The target is the C-terminal domain-containing toxin co-regulated pilus biosynthesis protein Q of Oxalobacteraceae, possibly a single domain of it: MPPAPVKAAPPPLPTWEILPRDRSVRTALERWTASAGWQLSWELAVDYPVVARTSISGTFETAVEAVAQSLERAEVPVKAVMYRGNRVLRIVAKGSE

The starting binder is a nanobody of 115 residues: QVQLVESGGGLVQAGGSLRLSCAASGFNFRYFEMAWYRQAPGKEREWVAAISGDGSSTKYADSVKGRFTISRDNAKNTVYLQMNSLKPEDTAVYYCYVNLLEEYWGQGTQVTVSA

The predicted pose of the binder on its target:
Amino acid sequence: MPPAPVKAAPPPLPTWEILPRDRSVRTALERWTASAGWQLSWELAVDYPVVARTSISGTFETAVEAVAQSLERAEVPVKAVMYRGNRVLRIVAKGSE
Amino acid sequence: QVQLVESGGGLVQAGGSLRLSCAASGFNFRYFEMAWYRQAPGKEREWVAAISGDGSSTKYADSVKGRFTISRDNAKNTVYLQMNSLKPEDTAVYYCYVNLLEEYWGQGTQVTVSA
């Protein structure tokens, strides 16, 4: 019995991990920005510890937005501002603009 | 708010099958890896299986490989665990899990496998 035609699967999305060995979200984002060819400007006085692995499927921009959304309810809420023209990611306190 | 609600547990004889479901809400489900853990009485929680956000990658603990299948339906914000060839040692509370920079756990669903 011949197999039915197989539709091509979409290619896997990249994964962006935050790992316990990063120790903090800032360090993870430093690694992500280096990998993606972006520069990171961390403009907060605080950082966020990493206690367990987080794994996000998506583009760099999607992964950054997911991290910022996860931190919206933190003691110091976070906003990610991305400048695509010169590939700068700014991490700022929400409401500091 | 983040919610994970498991269902599908129950009593089953050894060699039987169950399918667990975890309904997720309050976050962008399709981006995040989901996992199942289990905890038998008097033991620490142990990881069982994980699936990537887009569903393209799955991983399993050695004790369940070939018997359990994790899957997800991103349109329904639901992750599944198909458990086949169940053994008494699979008896545990099964927990749905996601890390959104904080750990989130469901309340768990009991699976009991009798001889």

Residues are numbered sequentially along each chain, not by an antibody scheme. All structures and binding effects here are computed rather than measured, and may be mistaken.

The site centres on a target strand running from T54 to S57. The binder's Y31 and E33, in CDR1, pair with its backbone, while E33 also forms a salt bridge with target R53 and F32 lies between the strand and a neighbouring helix. CDR2 meets target S57 and the loop residues P12 and L13. CDR3 covers target A52 to T54 and reaches the helix at V67, S70 and L71. Each variant is made from the best design so far, called the template.

The first edit, L100Y, replaces a CDR3 leucine that only grazes target S70. The binder with L100Y is predicted to underperform the template by a wide margin. It cannot be placed reliably on the target, so there are no new contacts to examine. The larger aromatic ring may disturb the loop, whose residues on either side both engage the target.

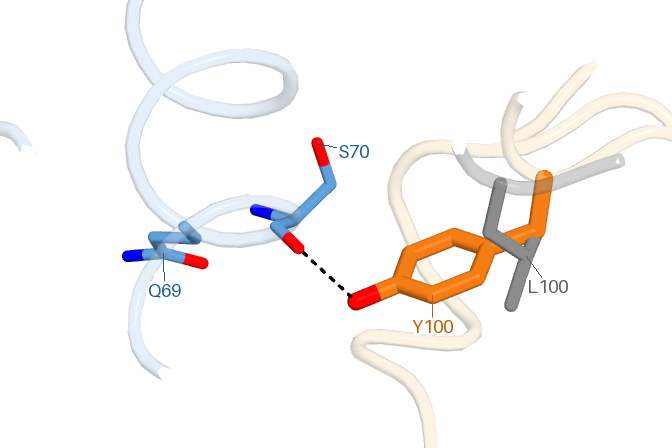
L100Y beside target Q69 and S70, with the old side chain in gray, the new one in orange and target residues in blue. Here and below, any dashes link polar atoms that lie close in one sampled model; only those that persist from model to model count as bonds in the text.

In CDR2, D54L removes an aspartate that rests against target L13 and hydrogen bonds to its backbone. When D54L is introduced, the modelled complex is about as tight as before, and the template stays. The leucine lies against target L13 and S57, but the hydrogen bond disappears, as does the contact of binder S56 with target P12. New nonpolar contact plausibly offsets these losses.

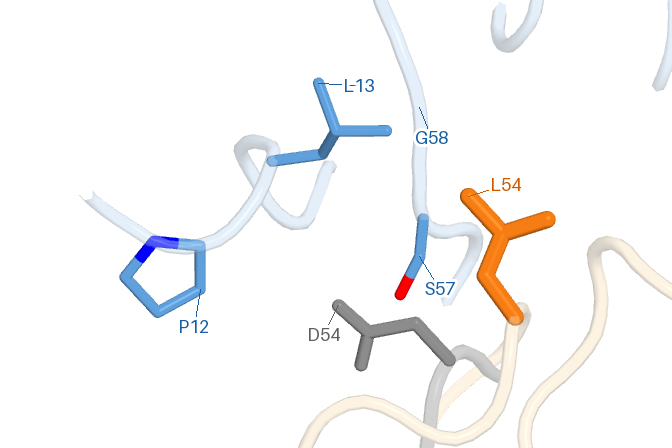
D54L with target P12, L13, S57 and G58.

Y31A trims a CDR1 tyrosine that leans on target T62 and pairs through its backbone with target S57. The predicted grip of the Y31A variant tightens, and it becomes the template. Alanine keeps the backbone pairing, although the T62 contact is gone, along with a hydrogen bond from binder N28 to target Q69. The main chain seems to be what matters here, and it may settle against the strand more easily without the ring.

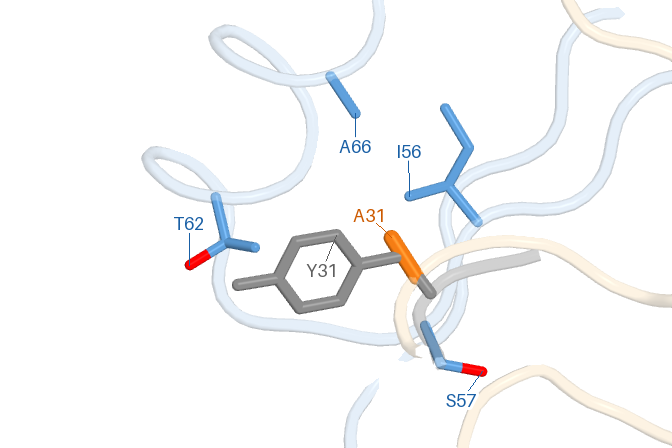
Y31A with target I56, S57, T62 and A66.

On the Y31A template, L100I exchanges the leucine that skims target S70 for its isomer. The binder with L100I is predicted to fall far short of the template and is set aside. Isoleucine makes only glancing contact with target T54 and S70, while binder L101 trades its packing against T54 for a backbone hydrogen bond. Branching close to the main chain may shift this version of the loop, though the contacts hardly explain so large an effect.

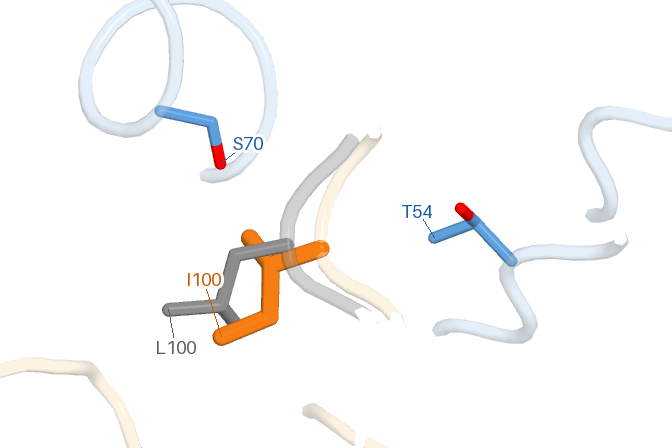
L100I with target T54 and S70.

N28T alters a CDR1 asparagine that now only brushes target A66 and Q69. With N28T in place, the computed strength of the complex is essentially no different, and the edit is not kept. Threonine restores a hydrogen bond to Q69. Such a bond at the rim of an interface probably earns little, because water can satisfy the same groups in the unbound proteins.

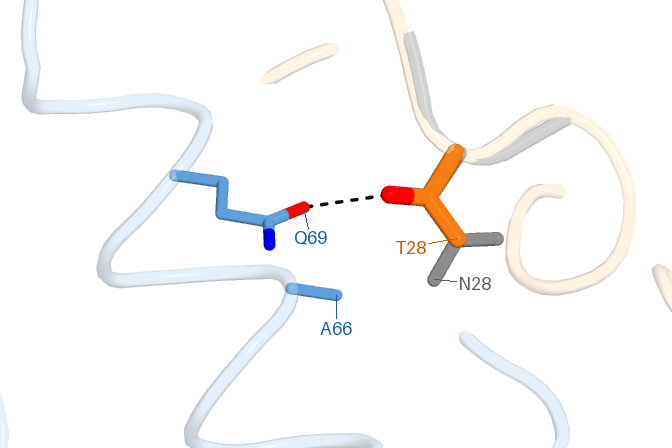
N28T with target A66 and Q69.

S52N enlarges a CDR2 serine in marginal contact with target S57. The modelled grip of this variant loosens, so serine stays. Asparagine engages S57 no more closely, and binder D54 stops resting against that residue. The longer side chain may nudge CDR2 out of position while offering nothing in return.

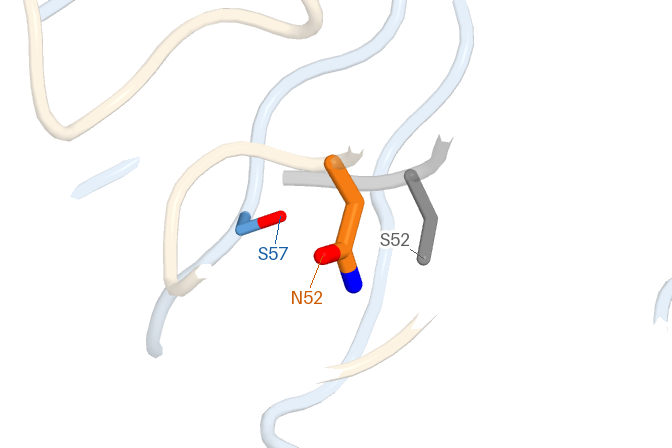
S52N with target S57.

F32S removes the CDR1 ring that sits against target T54, I56 and A66. The binder with F32S is expected to underperform the template severely, and no dependable binding arrangement emerges. A small polar serine cannot fill the space between strand and helix, which suggests that the phenylalanine serves as a hydrophobic anchor.

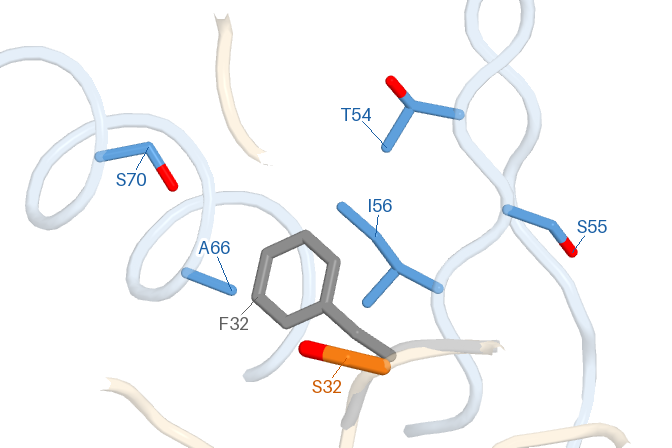
F32S, laid onto the template's pose, with target T54, S55, I56, A66 and S70.

D54F returns to the CDR2 aspartate, which in this template touches target L13 and S57, bonds to the backbone of L13 and uses its own backbone to bond to S57. When D54F is introduced, the predicted complex is weaker, and aspartate is retained. The ring touches both residues but makes neither hydrogen bond, and binder S56 leaves target P12. Since leucine is tolerated in the starting design despite similar losses, the cost may come from the ring's bulk or from the S57 bond that this template has to lose.

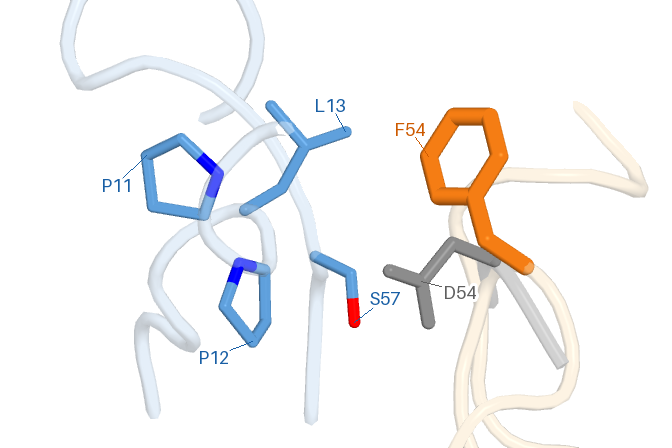
D54F with target P11, P12, L13 and S57.

N99S shortens a CDR3 asparagine that lies against target A52 and R53 and hydrogen bonds to their backbone and to T54. The computed grip of the N99S variant tightens, and the edit joins Y31A in the template. Serine preserves those hydrogen bonds. Nearby, binder L101 gives up packing against T54, and its backbone now bonds to T54 and to the backbone of target V51 and A52. The shorter side chain probably lets CDR3 come close enough for the main chains to pair.

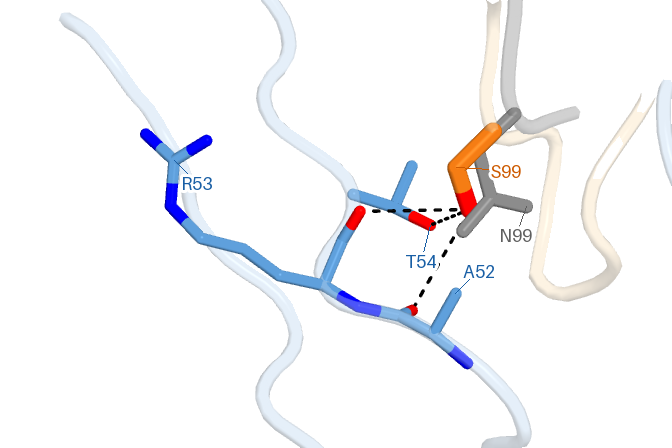
N99S with target A52, R53 and T54.

L101D places a carboxylate on that paired stretch, replacing a leucine now nestled among target I18, V25 and L71. The binder with L101D is predicted to bind far more weakly than the template, and its position on the target becomes uncertain. The likely cause is the cost of stripping water from a charge to bury it in a nonpolar pocket.

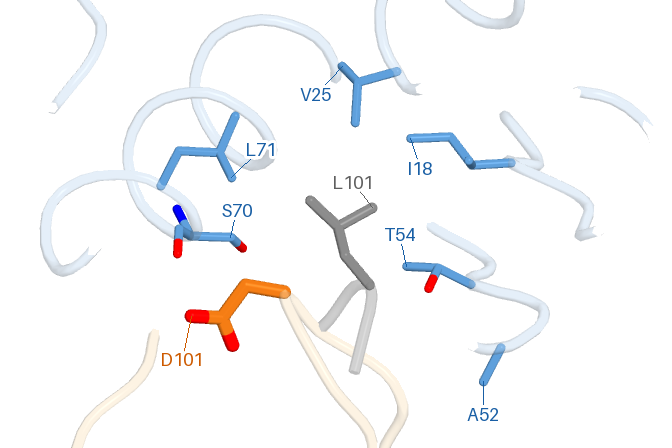
L101D, laid onto the template's pose, with target I18, V25, A52, T54, S70 and L71.

N28S shortens the CDR1 asparagine, which lies just within reach of target Q69. When N28S is introduced, the modelled complex is about as stable as before, and the template is unchanged. Serine hydrogen bonds to Q69. Elsewhere, the backbone of binder G26 loses a bond to target R73, and binder K59 is no longer near the like charge of target R53. As with threonine, bonding to Q69 brings no evident net benefit.

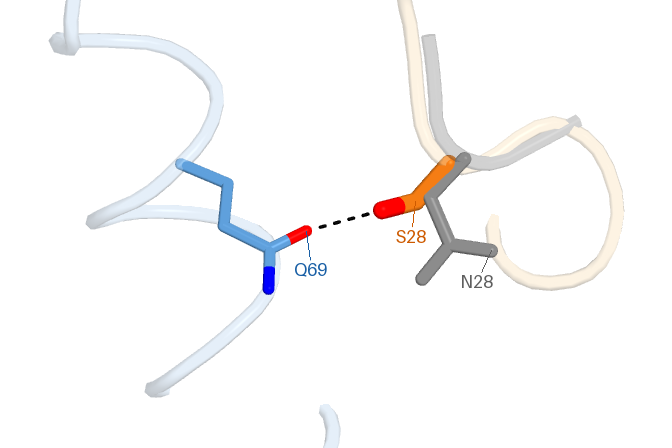
N28S with target Q69.

L101F puts a larger hydrophobic side chain where leucine meets target I18, V25 and L71. The predicted grip of this variant neither tightens nor loosens appreciably, so leucine remains. Phenylalanine keeps those contacts and the backbone bonds and also reaches target V50, T54, V67 and S70, while binder E103 loses contact with target A52. Taken with L101D, this suggests that the pocket needs nonpolar character but does not reward extra bulk.

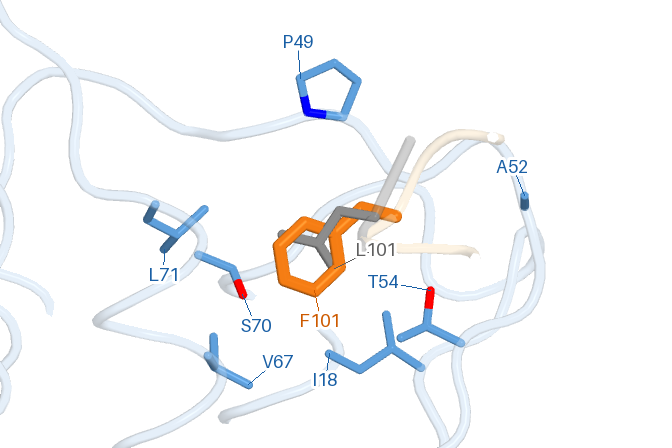
L101F with target I18, P49, A52, T54, V67, S70 and L71.

G53S adds a side chain to the CDR2 glycine whose backbone hydrogen bonds to target S57. The binder with G53S is computed to underperform the template greatly. Serine makes its own bond to S57, but neighbouring D54 loses its hold on target L13 and its backbone bond to S57. Glycine probably permits a turn, or a closeness of approach, that even a small side chain obstructs.

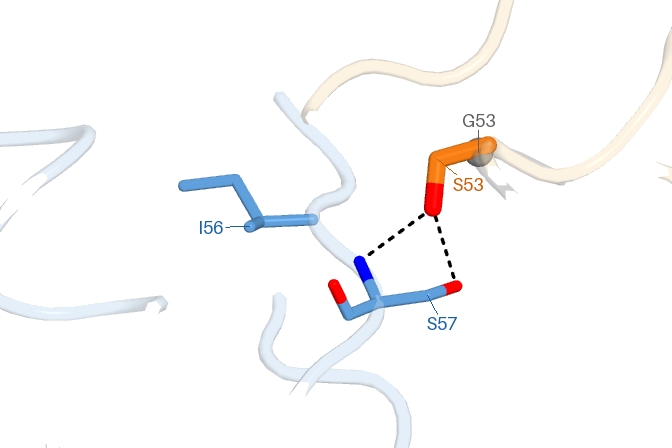
G53S with target I56 and S57.

L100I is now made on the template carrying both Y31A and N99S, where the leucine lightly touches target T54 and S70. When it is introduced here, the predicted complex is tighter, and the variant becomes the template. Isoleucine touches the same residues just as lightly. Binder K59 ends up away from target R53 and binder G26 loses its bond to target R73, but N28S shows both changes without a gain, so the contacts do not explain the result. The two templates that receive L100I differ only by N99S, and the backbone pairing that comes with serine may give a loop shape that suits a β-branched neighbour.

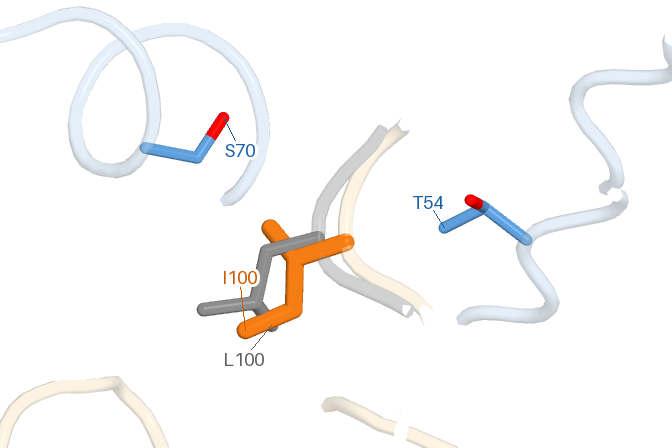
L100I on the template containing N99S, with target T54 and S70.

S99F replaces the serine that hydrogen bonds to target T54 and the backbone of A52 and R53. The expected grip of the S99F variant loosens sharply, and no reliable placement is found. Phenylalanine has no side-chain group to make those bonds, and its bulk probably holds CDR3 away from the target.

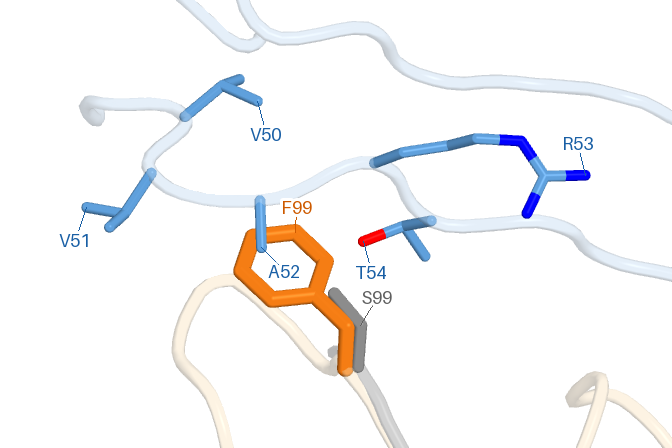
S99F, laid onto the template's pose, with target V50, V51, A52, R53 and T54.

S56G deletes the CDR2 side chain that rests on target P12. The binder with S56G roughly matches the template in predicted binding and is not carried forward. Glycine retains only a trace of the proline contact, which implies that this contact contributes little.

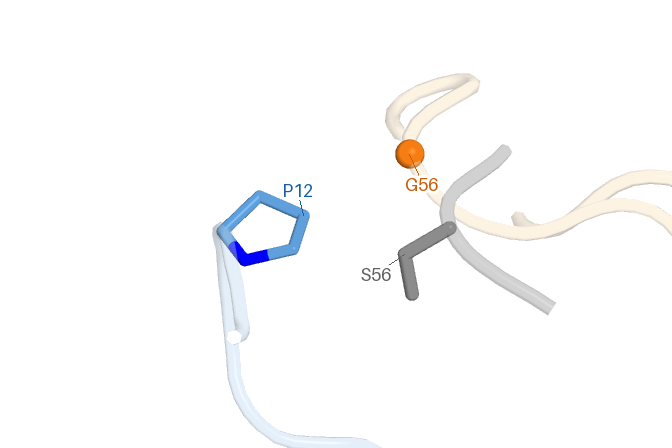
S56G with target P12.

S56I instead sets a larger, nonpolar side chain in place of the serine beside target P12. When S56I is introduced, the modelled affinity is much the same, and serine stays. Isoleucine reaches target P10 as well as P12. This proline-rich stretch near the start of the target chain may be too exposed or mobile to repay additional contact.

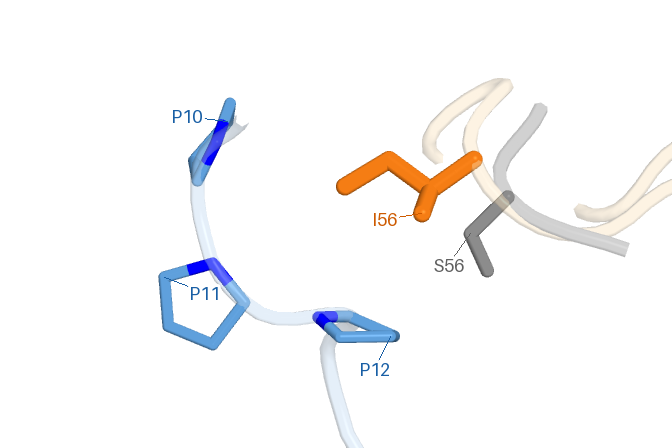
S56I with target P10, P11 and P12.

E103R reverses the charge of a CDR3 glutamate that scarcely reaches target A52. The predicted grip of the E103R variant neither tightens nor loosens to any clear degree, and the template stands. Arginine lies against A52, while binder E102 loses its contact with target V51. One peripheral contact appears to replace another, with no sign of a preferred charge.

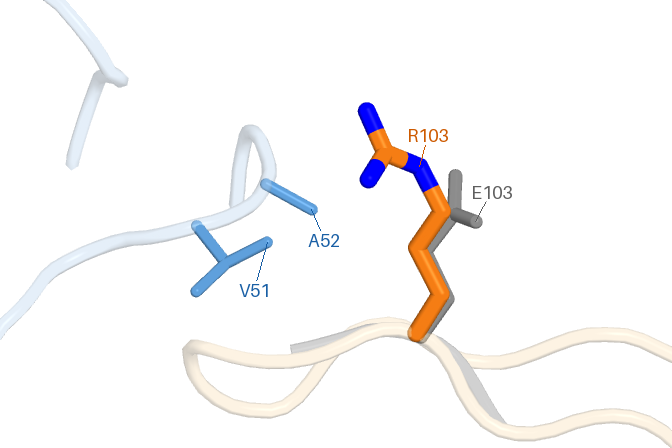
E103R with target V51 and A52.

The best design carries Y31A, N99S and L100I and is predicted to bind far better than the starting nanobody, with a confidently modelled interface. Its sequence is: QVQLVESGGGLVQAGGSLRLSCAASGFNFRAFEMAWYRQAPGKEREWVAAISGDGSSTKYADSVKGRFTISRDNAKNTVYLQMNSLKPEDTAVYYCYVSILEEYWGQGTQVTVSA

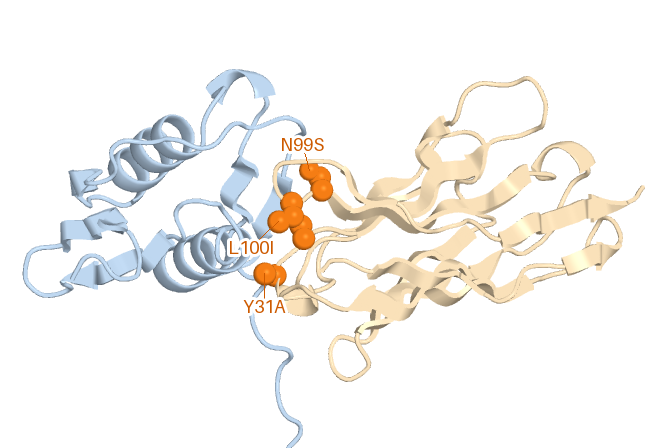
The whole final complex, with the target in pale blue, the binder in pale orange and the side chains changed by Y31A, N99S and L100I as orange spheres.

The predictions favor a binder that pairs with the target's backbone from V51 to S57 and places hydrophobic side chains alongside it. Binder positions 31, 33 and 101 supply the pairing, and E33, which is never varied, adds a salt bridge to target R53. Small side chains appear to help the approach: alanine is preferred to tyrosine at 31, and serine to asparagine at 99, where it keeps the hydrogen bonds. The hydrophobic anchors are F32, against target T54, I56 and A66, and leucine or phenylalanine at 101, against target I18, V25 and L71. Isoleucine is favored at 100 only once serine occupies 99, so an edit rejected earlier can deserve another test after its neighbour changes.

In CDR2, the predictions favor keeping S52 and G53, with aspartate at 54, although leucine is tolerated there in the starting design. Binder positions 28, 56 and 103 accept the changes tried without benefit. The changes to avoid are a small polar residue at 32, a negative charge at 101, a side chain at 53, and aromatic bulk at 54, 99 or 100.